# Substitutions in a minibinder against a DUF1877 family protein

The target was a DUF1877 family protein from Alphaproteobacteria.

Target sequence: MGMVMYLRRATIADIARLQADPRGVPDFVFDDAAPEQDLVEFDKAWQALHFMLTGEAYGMGHALGIIAEETPMQSSDGIGSLEYSIVPPERMVTFDAALKSLDDGSLAQRYDPAAMAAQDVYLADSFLNEGPEALEYILQGVPALRRFAASCADAGCGAIRVLA

Starting binder sequence: SYSEKYSSLLEKTLEELTKIVNEYREYVEKLNGGNPEILEKLEELTEKHNKLVKKFRELKDKAPKKLRRRFLKIYFAFSELQEEVLAAQ

Predicted structure:
Amino acid sequence: MGMVMYLRRATIADIARLQADPRGVPDFVFDDAAPEQDLVEFDKAWQALHFMLTGEAYGMGHALGIIAEETPMQSSDGIGSLEYSIVPPERMVTFDAALKSLDDGSLAQRYDPAAMAAQDVYLADSFLNEGPEALEYILQGVPALRRFAASCADAGCGAIRVLA
Amino acid sequence: SYSEKYSSLLEKTLEELTKIVNEYREYVEKLNGGNPEILEKLEELTEKHNKLVKKFRELKDKAPKKLRRRFLKIYFAFSELQEEVLAAQ
């Protein structure tokens, strides 16, 4: 029932190939043979984390807003196909730099589940009813996200963003 | 243990889903312009597929990440085959 956001590291060549044939997106993103660090998932915490990073449920143009942009999602192909979008390499560079400037304590202090609920952030009512474990759940993916962002920026890679 | 039971059940469900997708693919290759006997078999496989998808989704939140990703790959492979069937009709 719930929706999970994924980011898959993608070279410029990967992005060009997938744009030319979007049917390859699910196999690329969920490839078991790919290095584990090349895929980050946020479980059901993706929009709460995005809200903590940007202050909005969806963040167009925000330096920290790669998780939940309002950019139109594309279809991988056909009925029941995966919706995806592309995060270009320059966006990963900007995101990495901004994320490095935001320490974990400062990020945690932004936790405001009532504000999330007011903007209809996914599962905000559940987070509001949970104790400190909700914050821990929302932040569980941050260490991997930091490594992912640095890896993409260092290699000149972008990402494929998928909500599934 | 409880943990071992859920992992074993989910792995078995994924194995069954994989077999259904593979069998479905074989029948799609034989569809030959909408053969009614093949279409009937494809409908039977779709019903089995949908029951197993529902079963997996009921336990999805307890599934290890690797099993959830494997499920998604199988799920979209089946969806792609269903599109091929619709295009052939």

All structures and outcomes here were predicted by computation, and none was measured.

## 1. Positions 73 and 86

The first variant changed the binder's K to V at position 73 and L to Y at position 86, both in helix 3. K73 had rested against the target's F30, and L86 against its I79. The pair was predicted to weaken binding, so the starting sequence remained the working design. The variant could not be placed reliably on the target. Valine may have been too short or tyrosine too bulky, but their effects could not be separated.

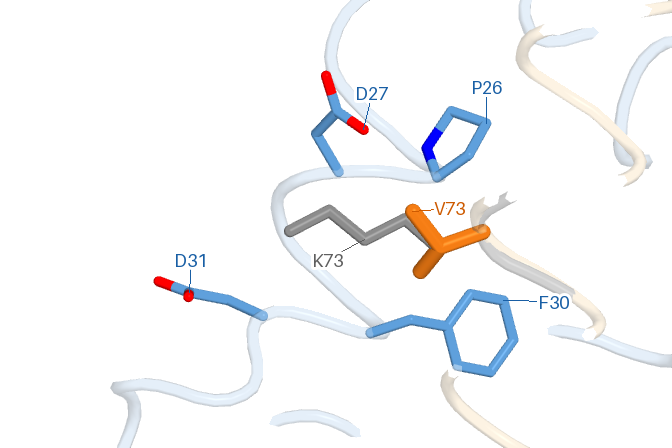
K (gray) to V (orange) at position 73, overlaid on the earlier design's pose, with target P26, D27, F30 and D31 in blue. The close-ups each come from a single predicted structure, whose polar contacts are dashed; the text counts only contacts that most of the models share.

## 2. Position 61

D to G at position 61 replaced a helix 2 aspartate that formed a salt bridge with the target's K44. This was expected to hurt and was not kept. No dependable model of the complex emerged, though losing the charge pair or loosening the helix could have been responsible.

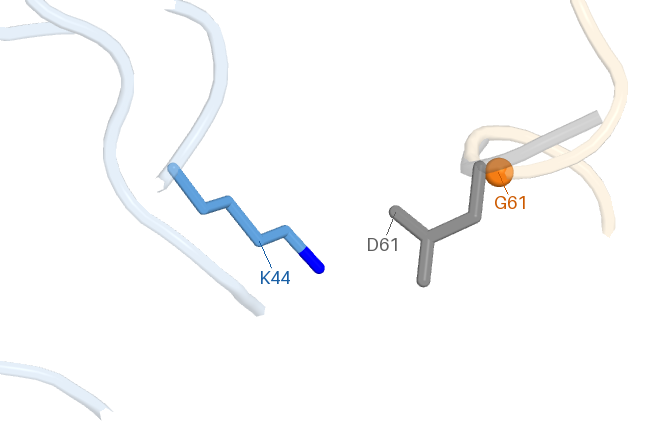
D to G at position 61, overlaid on the earlier design's pose, with target K44.

## 3. Position 69

Next came R to V at position 69, in helix 3, where arginine lay against the target's F30 and L39 and paired with its E41. The variant was a poorer predicted binder, with an uncertain placement, and was dropped. A short, neutral valine probably offered neither the reach nor the charge of arginine.

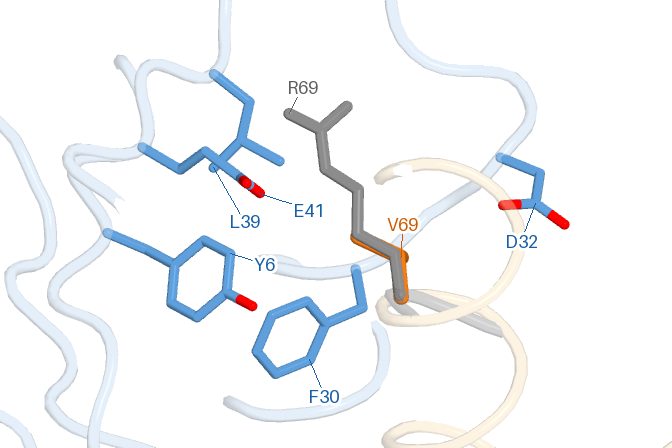
R to V at position 69, overlaid on the earlier design's pose, with target F30, L39 and E41.

## 4. Positions 69 and 72

R to N at position 69 was combined with L to E at position 72. Both original residues touched the target's F30, and the leucine also met its Y6 and A164. Binding was predicted to weaken, and the working design stood. The new contacts were unresolved, but polar side chains would plausibly suit this largely hydrophobic patch poorly.

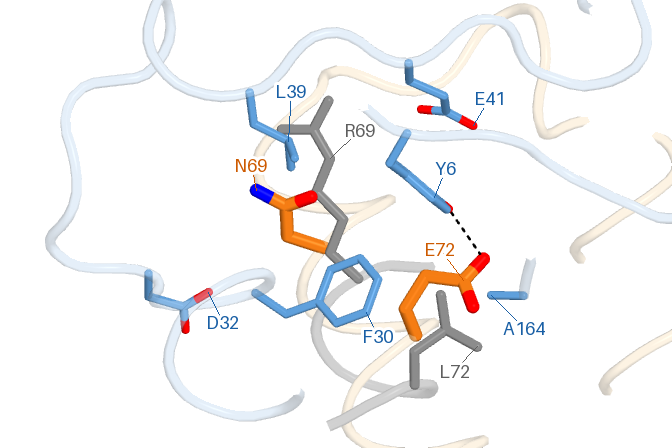
R to N at position 69 and L to E at position 72, with target Y6, F30, L39, E41 and A164.

## 5. Positions 68 and 72

This variant carried R to K at position 68 and L to F at position 72. The helix 3 arginine had formed a salt bridge with the target's E41, while the leucine sat against its Y6, F30 and A164. Together they were predicted to destabilize the complex, and neither was retained. No reliable arrangement was found, so preserving charge and hydrophobicity was apparently not enough.

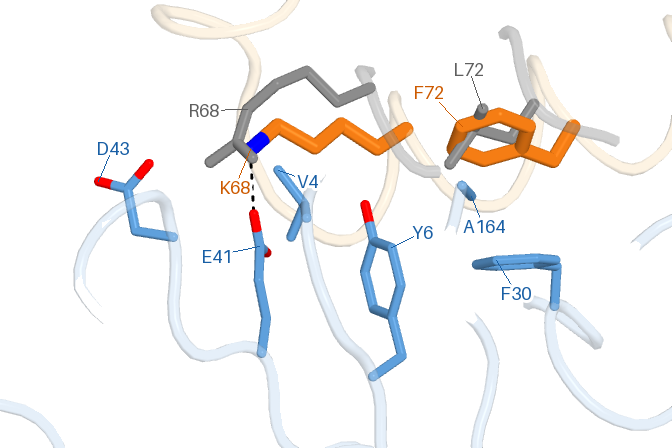
R to K at position 68 and L to F at position 72, with target Y6, F30, E41 and A164.

## 6. Position 65

K to H at position 65 altered a lysine early in helix 3 that leaned on the target's E41. The substitution was expected to hurt and was set aside. The binder's position was left in doubt; a shorter, mostly neutral histidine may have complemented the acidic neighbor less well.

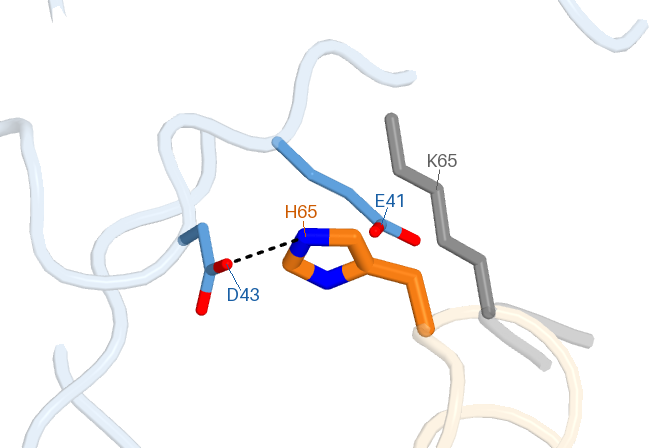
K to H at position 65, with target E41 and D43.

## 7. Position 60

K to G at position 60 removed a helix 2 side chain that hydrogen-bonded to the backbone of the target's G2. This was predicted to strengthen binding, and the variant became the working design.

The glycine only grazed the target's M1, but its surroundings changed. Binder F56 and R68 settled against M1, and R68 exchanged its salt bridge with target E41 for a hydrogen bond to the G2 backbone. Farther away, binder F76 lost contact with target S81. Removing the lysine probably made room for the target's N-terminus to fit against the binder.

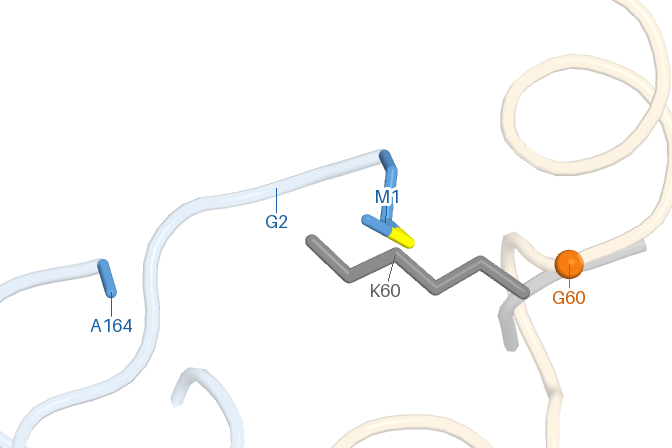
K to G at position 60, with target M1, G2 and A164.

## 8. Positions 65 and 71

K to N at position 65 came with F to I at position 71. In the working design these helix 3 residues touched the target's E41 and M1, respectively. The result was a far poorer predicted binder and was discarded. With no trustworthy placement, the cost could have come from losing the positive charge, the aromatic support for M1, or both.

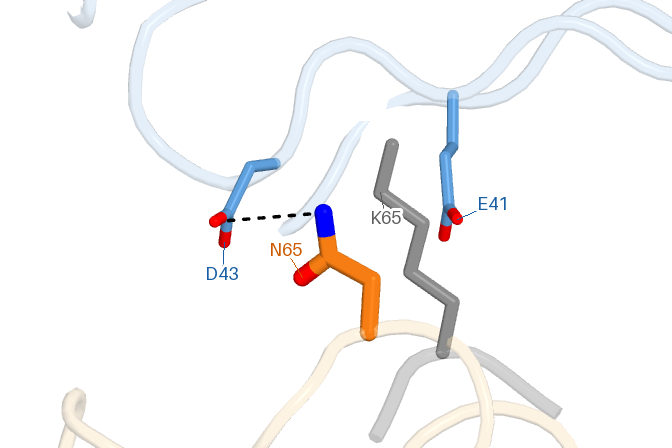
K to N at position 65, with target E41 and D43.

## 9. Position 68

R to M at position 68 replaced an arginine that now lay against the target's M1 and V4 and hydrogen-bonded to its Y6 and the backbones of G2 and A164. The change was predicted to destabilize the complex greatly and was rejected. The bound geometry was uncertain, but methionine cannot reproduce those hydrogen bonds, which likely mattered.

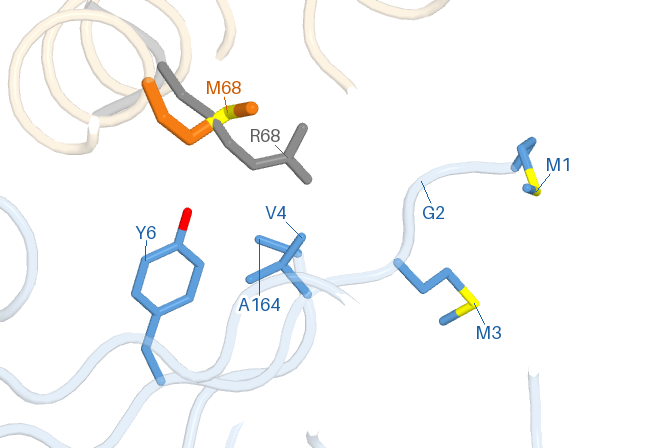
R to M at position 68, with target M1, G2, V4, Y6 and A164.

## 10. Position 68

R to I at position 68 put a branched hydrophobic residue in place of the same arginine, beside the target's N-terminal residues. It was expected to hurt badly, so arginine stayed. Again the binder found no convincing placement, suggesting that nonpolar contact alone could not replace the polar network.

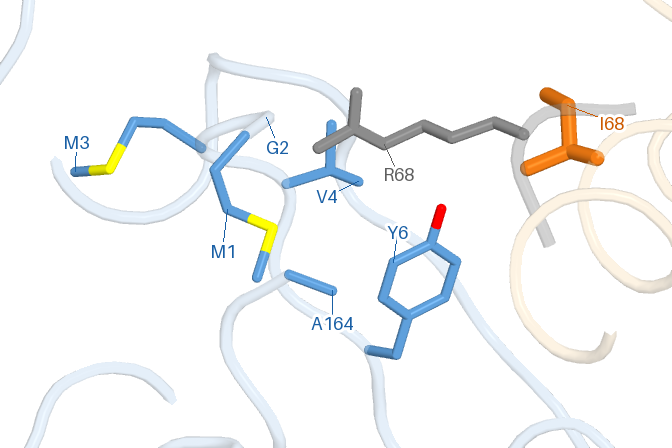
R to I at position 68, with target M1, G2, V4, Y6 and A164.

## 11. Positions 68 and 70

R to Y at position 68 was paired with R to N at position 70. Binder R68 held the network just described, whereas R70 only brushed the target's D32. Predicted binding weakened sharply, and neither substitution was kept. No new contacts could be assigned. The preceding variants made loss of R68 the likelier cause, although position 70 was never tested alone.

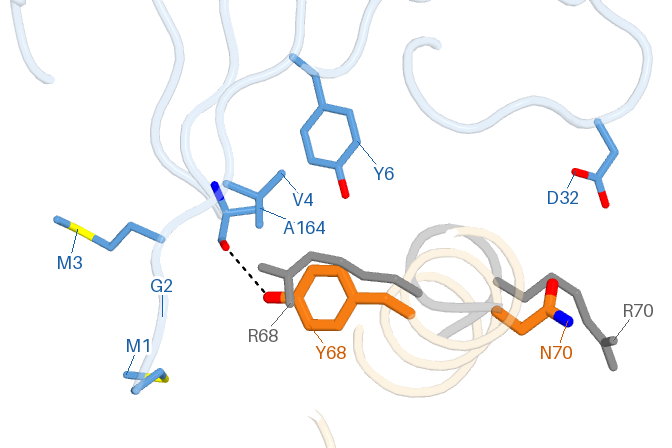
R to Y at position 68 and R to N at position 70, with target M1, G2, Y6, D32 and A164.

## 12. Positions 76 and 80

Farther along helix 3, F to Y at position 76 accompanied E to Y at position 80. The phenylalanine had contacted the target's P26 and L82, and the glutamate its R23. This variant was a far better predicted binder and became the working design.

Binder Y76 kept the same partners, Y80 lay across target R23 and P26, and binder E84 gained a salt bridge with R23. Aromatic rings fit well against proline and arginine, which may explain the gain, but neither substitution could be credited alone.

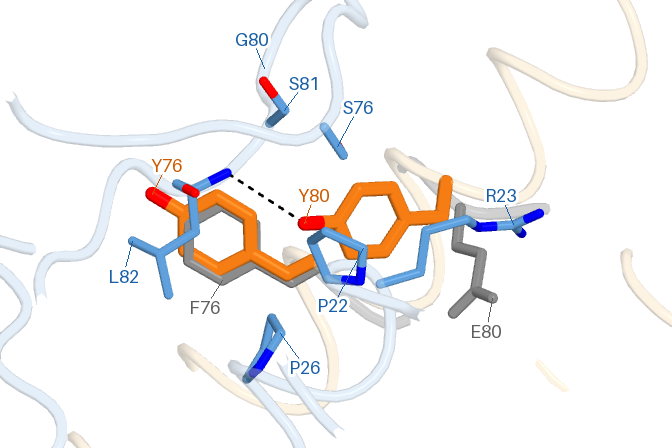
F to Y at position 76 and E to Y at position 80, with target R23, P26 and L82.

## 13. Positions 61 and 80

D to G at position 61 was tried with Y to F at position 80. The aspartate by now made only glancing contact with the target's M1, while the tyrosine covered its R23 and P26. The combination was expected to hurt and was not adopted.

Binder G61 had no consistent partner, and F80 kept target R23 but lost P26. Binder K73 also left target D27, and binder E84 lost its salt bridge to R23. Glycine may have loosened helix 2, though either substitution could have contributed.

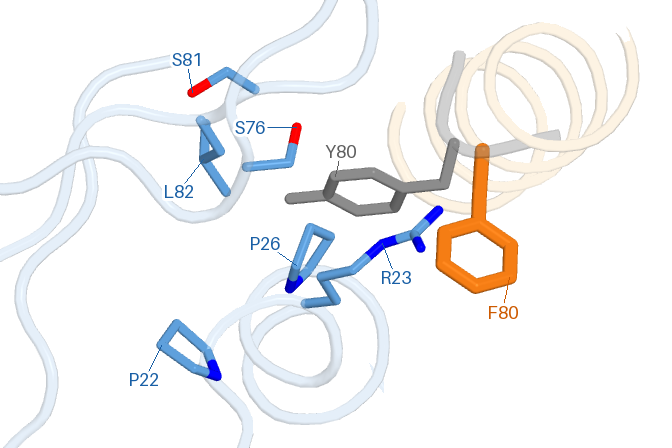
Y to F at position 80, with target P22, R23, P26 and S76.

## 14. Positions 69 and 76

Here the substitutions were R to L at position 69 and Y to W at position 76. The arginine had touched the target's F30 and L39 and now paired with its E36; the tyrosine met its P26 and L82. The pair was predicted to destabilize the complex, leaving the working design unchanged.

Leucine kept the hydrophobic contacts and reached target D32 but lost the salt bridge, while tryptophan added target G80 and S81. Binder K66 also met D32, and binder R68 paired with target E41 as binder K65 left it. Binder F56 and R68 both withdrew from target M1. The losses may have outweighed the added contacts.

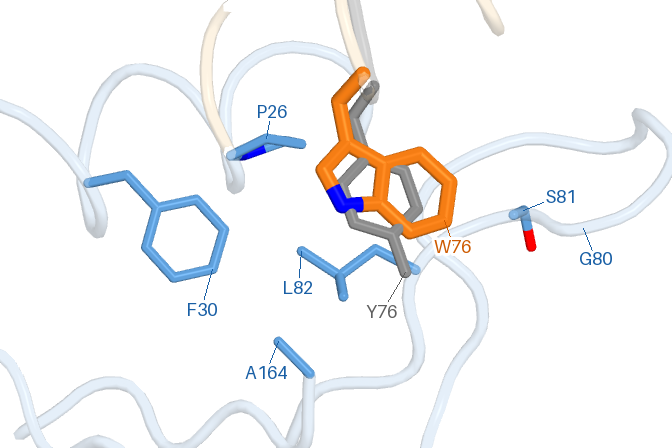
Y to W at position 76, with target P26, G80, S81 and L82.

## 15. Position 84

E to D at position 84 shortened a helix 3 side chain that formed a salt bridge with the target's R23. This was expected to help, and it entered the working design. Aspartate made the same salt bridge, so the contacts did not explain the gain.

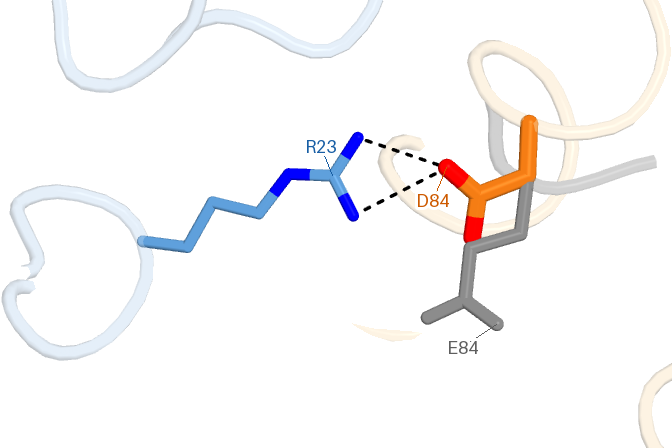
E to D at position 84, with target R23.

## 16. Positions 68 and 80

R to I at position 68 was joined by Y to N at position 80. The arginine still held the target's N-terminal residues and A164; the tyrosine now touched its R23, P26, S76 and G80 and hydrogen-bonded to its S75. The variant was a poorer predicted binder and was dropped.

Isoleucine scarcely reached target Y6, and asparagine engaged only R23, partly through hydrogen bonds. Binder Y76 picked up target G80, but binder R57 left target M1, and binder E83 lost its salt bridge to R23 and sat near the target's like-charged D77. Lost contacts at both sites probably contributed.

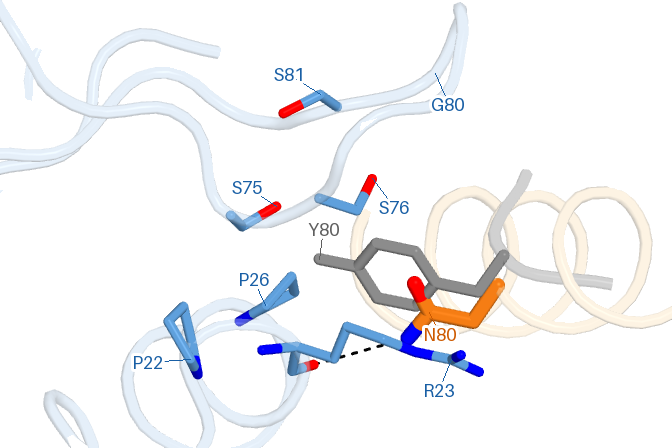
Y to N at position 80, with target R23, P26, S75, S76 and G80.

## 17. Position 80

Y to F at position 80, made alone, removed the hydroxyl from the ring that lay across target R23 and P26 and hydrogen-bonded to S75. Predicted binding was essentially unchanged, and tyrosine stayed. Phenylalanine retained target R23, P26 and S76 while losing S75 and G80. The ring therefore seemed more important than the hydroxyl. This also pointed toward position 61 as the liability in variant 13, although that background differed at position 84.

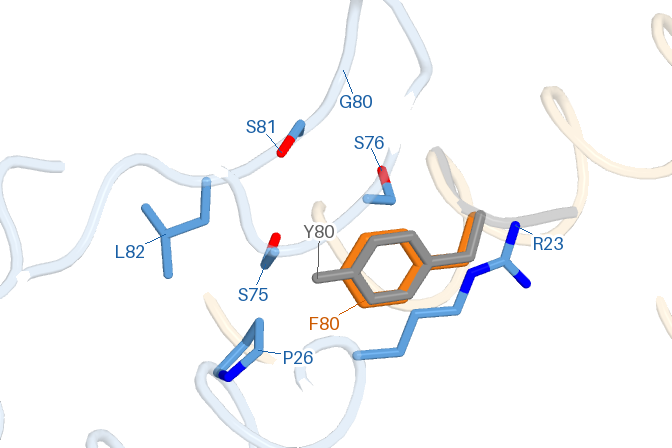
Y to F at position 80, with target R23, P26, S75, S76 and G80.

## The final design and what the predictions favored

Variant 15 was the best overall and a far better predicted binder than the start, with a confidently modelled interface. It carried K to G at position 60, F to Y at position 76, E to Y at position 80 and E to D at position 84.

Final binder sequence: SYSEKYSSLLEKTLEELTKIVNEYREYVEKLNGGNPEILEKLEELTEKHNKLVKKFRELGDKAPKKLRRRFLKIYYAFSYLQEDVLAAQ

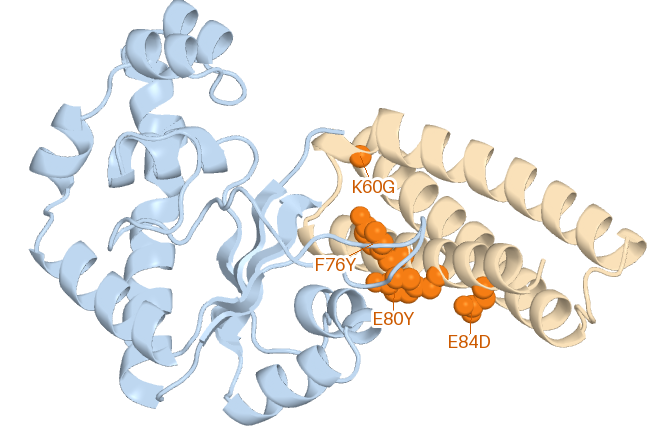
The final complex, with the target in pale blue, the binder in pale orange and side chains that differ from the start as orange spheres.

The predictions favored an interface carried mainly by binder helix 3. Around the target's N-terminus, they preferred arginine at binder position 68 for its hydrogen bonds and glycine over lysine at 60, with binder F56, R57 and F71 surrounding target M1. Nearby, they favored lysine at 65 against target E41 and aspartate at 61 opposite target K44.

In the middle, binder R69, L72 and K73 covered target F30, with R69 also supplying a positive charge for target E36. Toward the helix's end, the preferred combination was tyrosine at 76, tyrosine or phenylalanine at 80 against target R23 and P26, and aspartate at 84, which joined binder E83 in pairing with R23. Binder L86 rested on target I79.

The predictions argued most strongly against replacing binder R68, and also against giving up D61, K65 or R69. Glutamate or phenylalanine at 72, valine at 73, tryptophan at 76, asparagine at 80 and tyrosine at 86 looked unpromising too, though each was seen only alongside another substitution.